# Side-chain substitutions in a minibinder against Phd_YefM

Target, Phd_YefM from Mycobacterium: MEHTIGIGQLRGATCAYLRQVAAGESLYVKRRGRVVARIEAVPKGAPGGGTGQSVASPPHPVVVDLSHFRSHAGRYFDRVAAGESIVIVHQGGQLARISG

Starting minibinder: MTEKEVDELALSIKKMFDNTDFEVDIDIDENLNDPNYLDVTIVISKKEGSKKDLTEEILEFYYYQIAGLGDFIARRRYDYDAKIGFINLTIKLN

Co-folded model of the target and the binder:
């Protein structure tokens, strides 16, 4: 069973949840009882999403600092709902990728 | 409380910050352990362009105001590195 949490629960314990993601867990984020996003580890060395030249390729990920994400998460999940991807970074490292 | 009353509470809390140097985001989620409860997460941070950082003392002022609005289990936490305040309310649904 995969972990499903609310946006507020994620914001309240972001680092703990992102450590779970880094350990290989998948997180699903719900809003008003509906899953709206998935949070996963950033693929290391994967042959790129850039070779995926599918016609409807999503826009480039929005890079956001962990602190700014924690204080403004609702806005970023609004953008995810609109089709964007988010990459959370901290201290020069990519922590997680959020997509719809 | 009903879900509608919790939504109205969240709106009234947001209004507390309208004329301040701080902004607030509020999330309402089902409690992870008991679906008869809602978790209300109130995140307070400095408005963009403001020079006034949120402090633990300012958070505590708002915490007592907000915790006094009803009969809630309430907690607060200040993140010194990010200068972000969290207020968590656990509210029983009727």
């Amino acid at each position: 069973m995969e972990h499903t949490i609310g946006i507020g629960q994620l914001r309240g314990a972001t680092c703990a949840y992102l450590r779970q993601v880094a350990a290989g867990e998948s997180l699903y984020v719900k809003r008003r009882g509906r899953v709206v996003a998935r949070i996963e580890a950033v693929p290391k060395g994967a042959p790129g999403g850039g070779t995926g030249q599918s016609v409807a390729s999503p826009p480039h990920p929005v890079v956001v600092d962990l602190s700014h994400f924690r204080s403004h998460a609702g806005r970023y999940f609004d953008r995810v709902a609109a089709g964007e991807s988010i990459v959370i970074v901290h201290q020069g490292g990519q922590l997680a990728r959020i997509s719809g | 409380m009903t879900e509608k009353e919790v939504d109205e509470l969240a709106l009234s809390i947001k209004k507390m910050f309208d004329n301040t140097d701080f902004e607030v985001d509020i999330d309402i989620d089902e409690n992870l352990n008991d679906p008869n409860y809602l978790d209300v997460t109130i995140v307070i941070s400095k408005k963009e362009g403001s020079k006034k950082d949120l402090t633990e003392e300012i958070l505590e002022f708002y915490y007592y105001q907000i915790a006094g609005l009803g009969d809630f289990i309430a907690r607060r936490r200040y993140d010194y590195d990010a200068k972000i305040g969290f207020i968590n309310l656990t509210i029983k649904l009727n």

Every structure and outcome here reflects a computer prediction of the interface, not a laboratory measurement.

## Variant 1

Q: What is the likely consequence of D25S/L32P/A82S for target engagement?

A: Probably weaker engagement than the starting design, which remains the baseline. Binder Asp25, on the first strand, lies against target Arg11 and forms a salt bridge with it, which serine cannot do. In the binder's loops, Leu32 rests on target Ile5 and Gln9, while Ala82 grazes Ser67 and Arg70. The variant cannot be placed reliably, and no single substitution can be blamed.

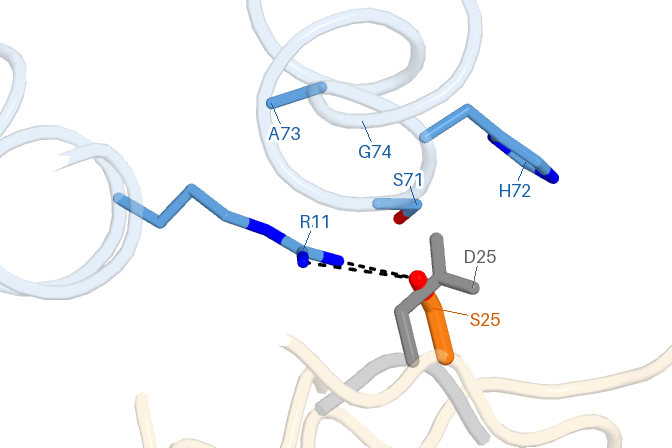
D25S near target Arg11, Ser71 and His72, with the old side chain gray, the new one orange and target residues blue. Dashes in these pictures mark polar contacts in a single prediction; some don't hold up in repeat predictions, and the text doesn't count them.

## Variant 2

Q: Does E23D/L32Q/E56Q compromise predicted recognition of the target?

A: No, predicted recognition improves, and this becomes the baseline. Binder Asp23, on the first strand, keeps the hydrogen bond to target His72. Gln32 adds a hydrogen bond to target Gln9 that leucine could not make, while position 56, in the second helix, stays off the interface. Binder Asp25 and the Val24 backbone now engage target Arg75, although contacts with Gly6 and Gly8 fade. The credit cannot be divided among the substitutions.

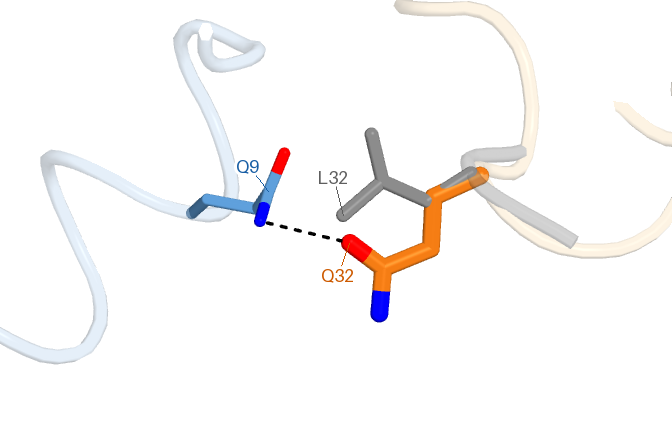
L32Q beside target Gln9, with the earlier binder superimposed on the variant's pose.

## Variant 3

Q: True or false: I28Y is predicted to weaken binding.

A: True, modelled binding weakens. Both side chains at this first-strand position lie against target Arg32, but with tyrosine, binder Val24 and Asp25 lose their links to target Arg75. The bulky ring may shift how the strand sits.

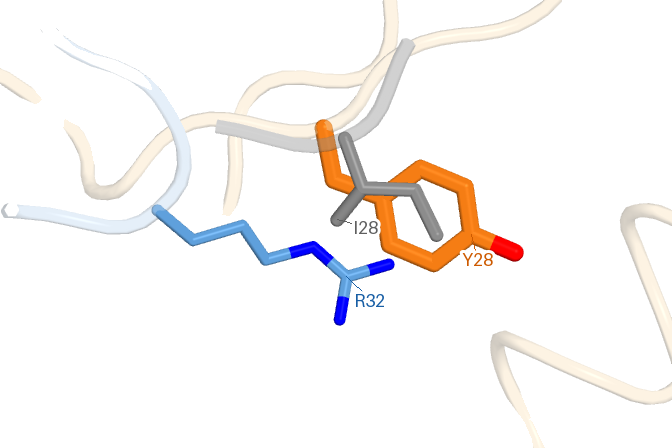
I28Y beside target Arg32.

## Variant 4

Q: Predict the consequence of A82G for target engagement.

A: Probably weaker engagement. The binder loop loses its light contact with target Arg70. Farther away, binder Asp27 lets go of target Arg31, and Asp29 of Ile7. Glycine may loosen the loop, though the local contacts do not explain these distant losses.

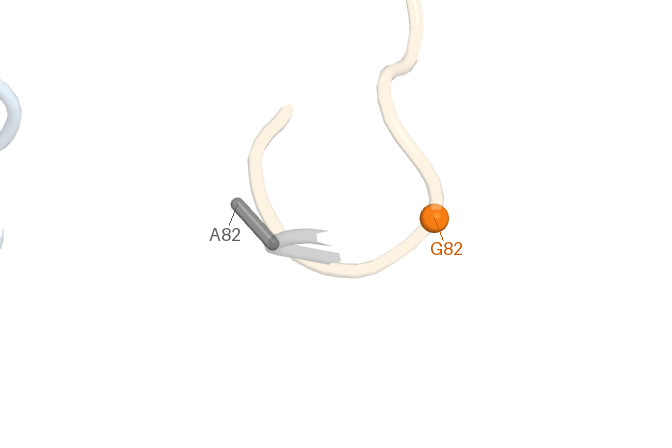
A82G in superimposed binders, with no target residue near enough to draw.

## Variant 5

Q: Does I28E/V43W/R77Q compromise recognition in the prediction?

A: Yes, predicted recognition suffers badly, and no dependable binding mode emerges. In the baseline, binder Ile28 meets target Arg32, and Val43, on the second strand, fits against Arg11 and Ser71. Tryptophan may crowd that spot. Replacing third-strand Arg77 removes a positive charge near target Arg70, but any benefit is hidden in the combination.

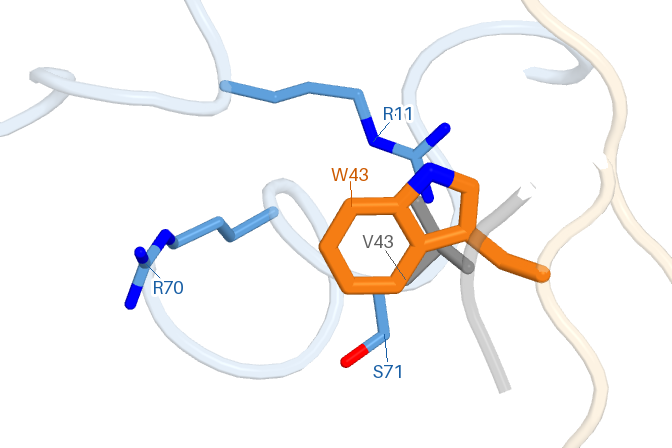
V43W among target Arg11, Arg70 and Ser71.

## Variant 6

Q: True or false: D7E lowers predicted affinity.

A: True, predicted affinity falls. Binder Asp7, in the first helix, forms a salt bridge with target Arg32, whereas the glutamate variant has no trustworthy placement. Since the charge is unchanged, side-chain length probably matters here.

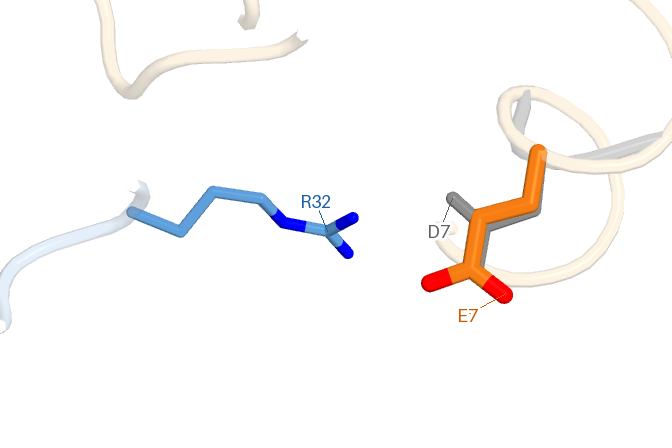
D7E near target Arg32, with the variant superimposed on the earlier pose.

## Variant 7

Q: What should E30K do to target engagement?

A: Probably weaken it. Binder Glu30, on the first strand, rests against target Arg32, while lysine finds no lasting partner, plausibly because like charges repel. Binder Asp29 also stops nestling against target Ile7. A hydrogen bond gained between binder Arg77 and the target Gly12 backbone does not compensate.

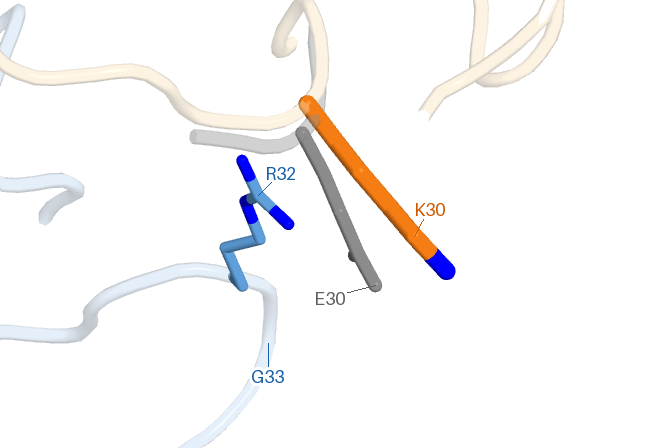
E30K near target Arg32 and Gly33.

## Variant 8

Q: Is predicted recognition compromised by D23E/D25N/D79A?

A: Yes, it is severely compromised, and the modelled placement becomes uncertain. Binder Asp25 forms salt bridges with target Arg11 and Arg75, and third-strand Asp79 pairs with Arg70. Neutralizing both is a plausible cause, though neither is tested alone. Position 23 merely returns to glutamate, which hydrogen-bonds to target His72 in the starting design.

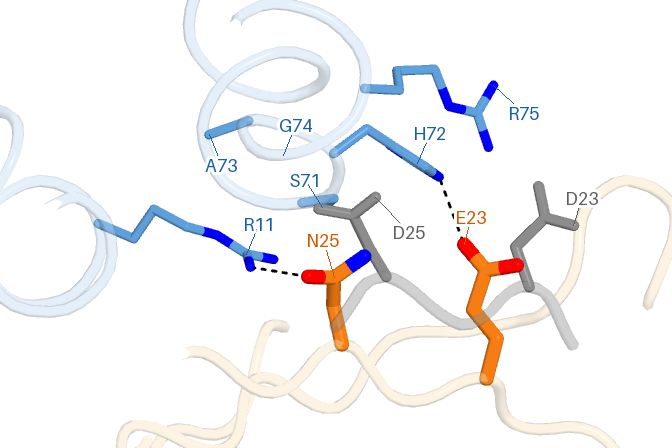
D25N and D23E near target Arg11, His72, Gly74 and Arg75.

## Variant 9

Q: True or false: S45R is expected to weaken binding.

A: True, expected binding is much weaker. Binder Ser45, on the second strand, only brushes target Ser71 and His72. With arginine, no reliable complex emerges. A long, positive side chain may fit poorly so near target Arg11 and Arg75.

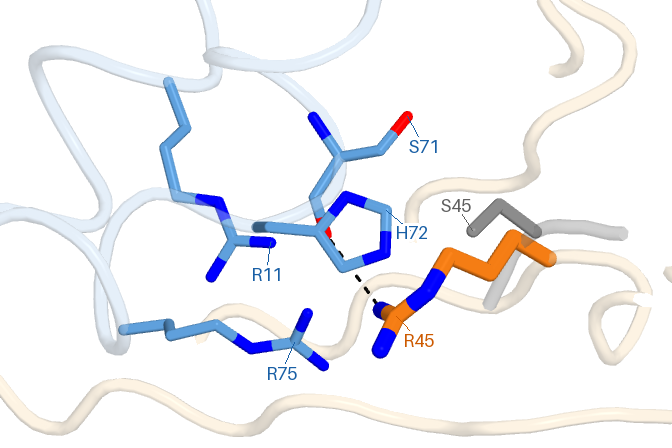
S45R near target Arg11, Ser71, His72 and Arg75.

## Variant 10

Q: Predict the consequence of N88R for target engagement.

A: Probably much stronger engagement, and this becomes the baseline. Binder Asn88, on the fourth strand, has no stable target contact. Arginine reaches across to hydrogen-bond with the backbone of target Gly8, where the lack of a side chain likely eases access. Binder Asp23 also gains a salt bridge to target Arg75, and Arg77 bonds to the Gly12 backbone, although binder Gln32 loses its hydrogen bond to Gln9.

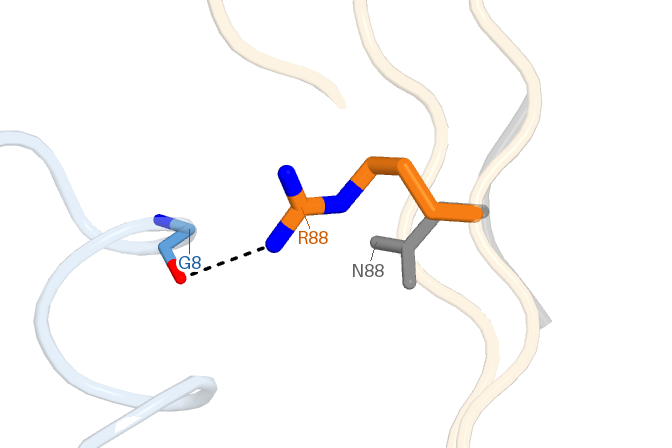
N88R beside target Gly8.

## Variant 11

Q: Does D29E compromise predicted recognition?

A: Yes, predicted recognition drops sharply. Binder Asp29, on the first strand, hydrogen-bonds to the backbones of target Ile7 and Arg32. Glutamate keeps Ile7 but trades Arg32 for Gly8 and also touches Gly6. Meanwhile binder Arg88 loses its bond to Gly8, Arg77 its bond to Gly12, and Ile84 its contact with Arg70. The longer acid may displace Arg88 and shift the sheet.

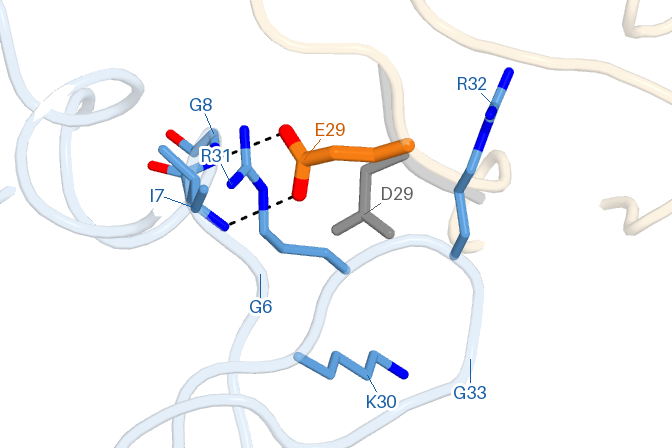
D29E among target Gly6, Ile7, Gly8 and Arg32.

## Variant 12

Q: True or false: D7W/E30I/V43K reduces predicted affinity.

A: True, predicted affinity falls greatly, with no credible docking arrangement. The binder gives up Asp7 and Glu30, both acidic partners of target Arg32, and puts a positive lysine where Val43 meets target Arg11. Each change could hurt, but their shares are unknown.

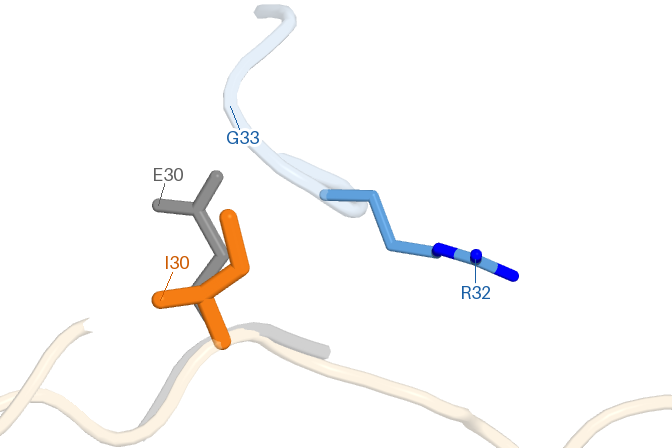
E30I near target Arg32 and Gly33, with the variant superimposed on the earlier pose.

## Variant 13

Q: How is E3Y expected to affect target engagement?

A: Engagement is probably much weaker. Binder Glu3, in the first helix, forms a salt bridge with target Arg32, which neutral tyrosine only skims. Binder Glu30 also loses Arg32, suggesting that the acids hold this arginine cooperatively. Recovering the hydrogen bond from binder Gln32 to target Gln9 is not enough.

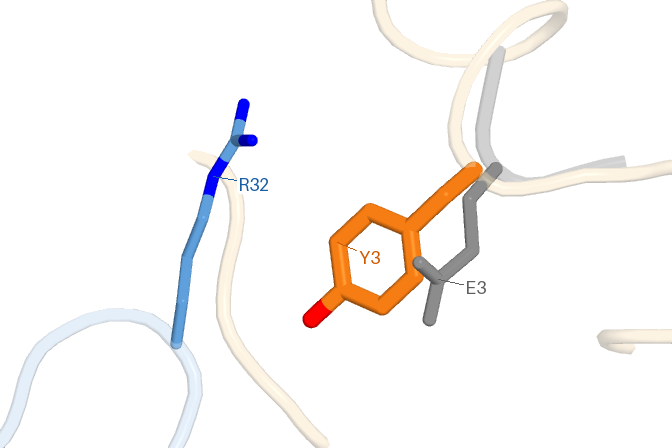
E3Y beside target Arg32.

## Variant 14

Q: Does L38H/S45H/A82W compromise modelled recognition?

A: Yes, modelled recognition is far poorer, and the binder's position is unresolved. The original binder residues make only glancing contacts: second-strand Leu38 with target Arg32, Ser45 with Ser71 and His72, and Ala82 with Arg70. Rings may crowd these margins or disturb the fold, but no individual cause is isolated.

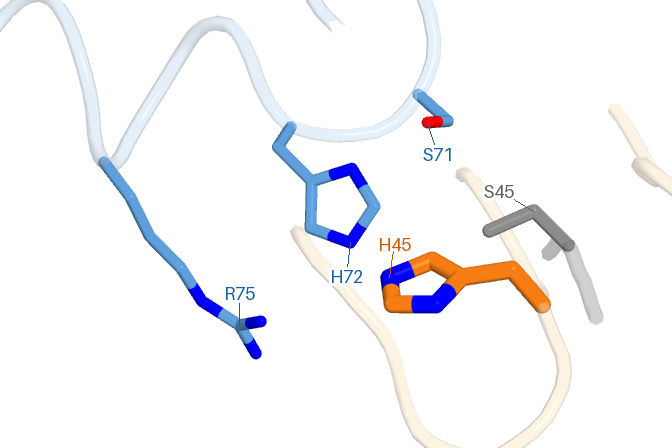
S45H near target Ser71, His72 and Arg75.

## Variant 15

Q: True or false: D27E weakens predicted binding.

A: True, predicted binding is far weaker. Like aspartate, glutamate at this first-strand position touches target Ile7 and forms salt bridges with Arg11 and Arg31. However, binder Val24 and Asp25 lose target Arg75, and Asp25 leaves His72, while Asp29 and Gln32 gain contacts around target Gly6, Gly8 and Gln9. The extra length may tilt the strand toward one end of the site.

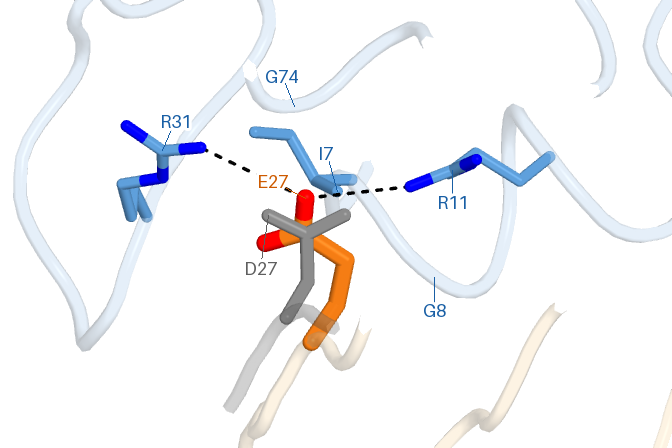
D27E among target Ile7, Arg11 and Arg31.

## Variant 16

Q: Predict the consequence of I28V for target engagement.

A: Probably stronger engagement, making this the baseline. Binder Val28 keeps the contact with target Arg32, and binder Gln32 regains its hydrogen bond to target Gln9. Valine is smaller but still suits a strand. Together with the tyrosine result, this suggests that a compact side chain seats the strand better.

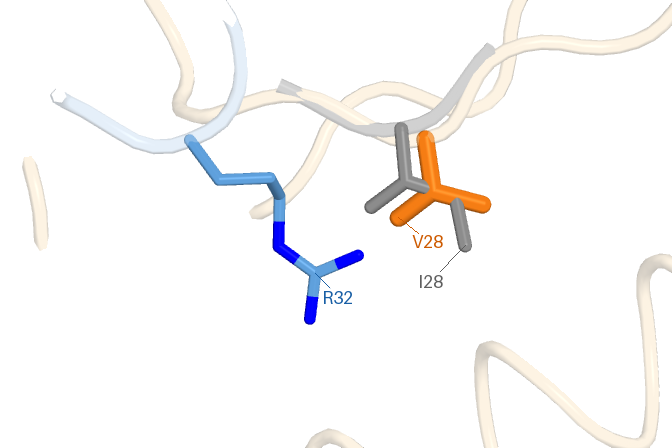
I28V beside target Arg32.

## Variant 17

Q: Does T20S compromise predicted recognition?

A: No, predicted recognition is essentially unaffected, and the baseline keeps threonine. Neither side chain in this binder loop makes sustained contact with the target, so losing a methyl group plausibly matters little.

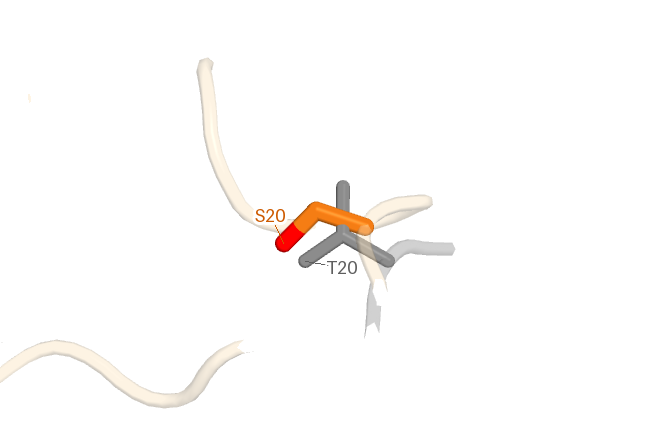
T20S, with no target residue near enough to draw.

## Variant 18

Q: True or false: R88N lowers expected affinity.

A: True, expected affinity is much lower. Binder Arg88 lies against target Gly8 and hydrogen-bonds to its backbone, and the shorter asparagine loses both interactions. A new backbone hydrogen bond from binder Val28 to target Arg32 does not make up for them. This reversal supports the value of arginine's reach.

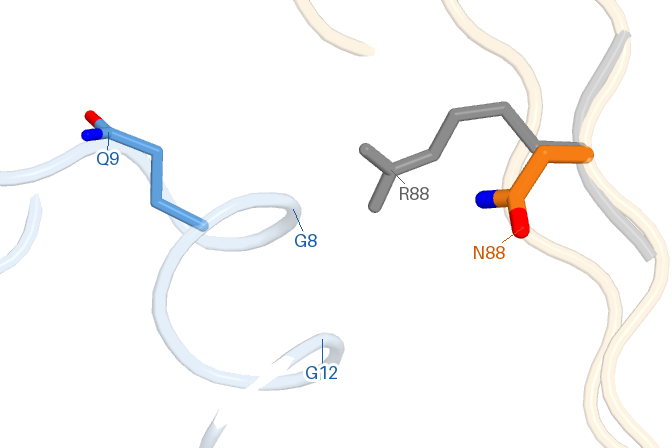
R88N near target Gly8, Gln9 and Gly12.

## Variant 19

Q: What is the likely consequence of D7Q for target engagement?

A: Probably much weaker engagement. The salt bridge from binder Asp7 to target Arg32 dwindles to a faint touch. Binder Glu30 also loses Arg32, while Asp25 and Asp29 lose hydrogen bonds to the target backbone at Arg75 and Ile7, respectively. Considered alongside D7E, this suggests that the position needs both negative charge and a short side chain.

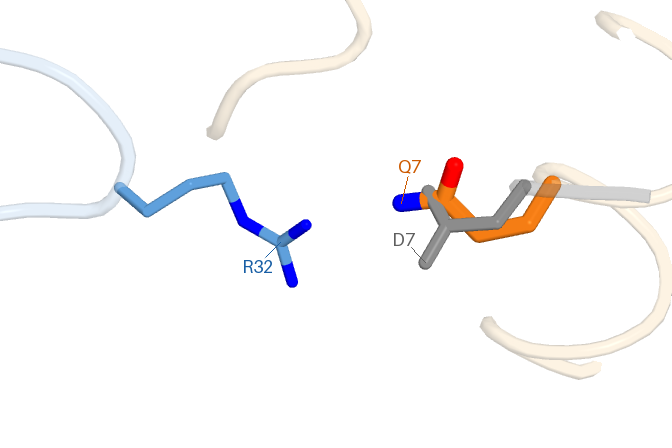
D7Q beside target Arg32.

## What this target wants from a binder

The best design is variant 16, which carries E23D/I28V/L32Q/E56Q/N88R. It has a confidently modelled interface and is predicted to bind far better than the starting design.

Final minibinder: MTEKEVDELALSIKKMFDNTDFDVDIDVDENQNDPNYLDVTIVISKKEGSKKDLTQEILEFYYYQIAGLGDFIARRRYDYDAKIGFIRLTIKLN

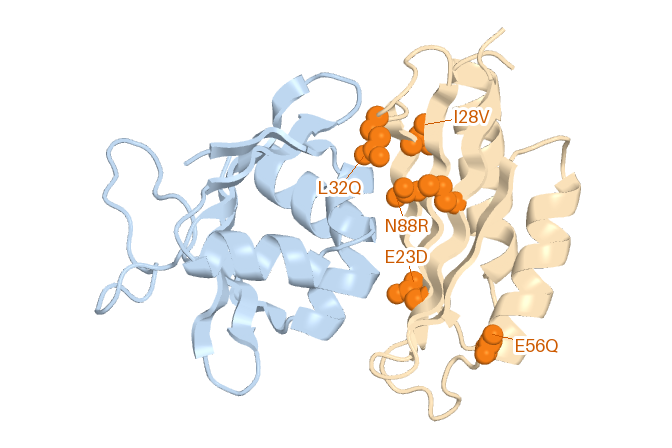
The final complex, with the target pale blue, the binder pale orange and side chains that differ from the start as orange spheres.

The predictions favor an acidic binder surface facing this arginine-rich site. Along the binder's first strand, Asp23 meets target His72 and Arg75, Asp25 meets Arg11 and Arg75, Asp27 meets Arg11 and Arg31, and Asp29 holds the backbone at Ile7 and Arg32. Binder Glu3, Asp7 and Glu30 gather around target Arg32, while Asp79 pairs with Arg70. Length matters as well as charge, with aspartate preferred to glutamate at binder positions 7, 27 and 29.

The favored positive addition is binder Arg88, which reaches the target backbone at Gly8. Compact valine suits binder position 28. Binder Val43 and Ile84 supply nonpolar contact near target Ser71, and Gln32 offers a polar partner for target Gln9, although none of those three is tested alone.

The predictions argue against removing the acids around target Arg32, lengthening the aspartates at binder positions 7, 27 and 29, or introducing tyrosine at 28, lysine at 30, arginine at 45 or glycine at 82.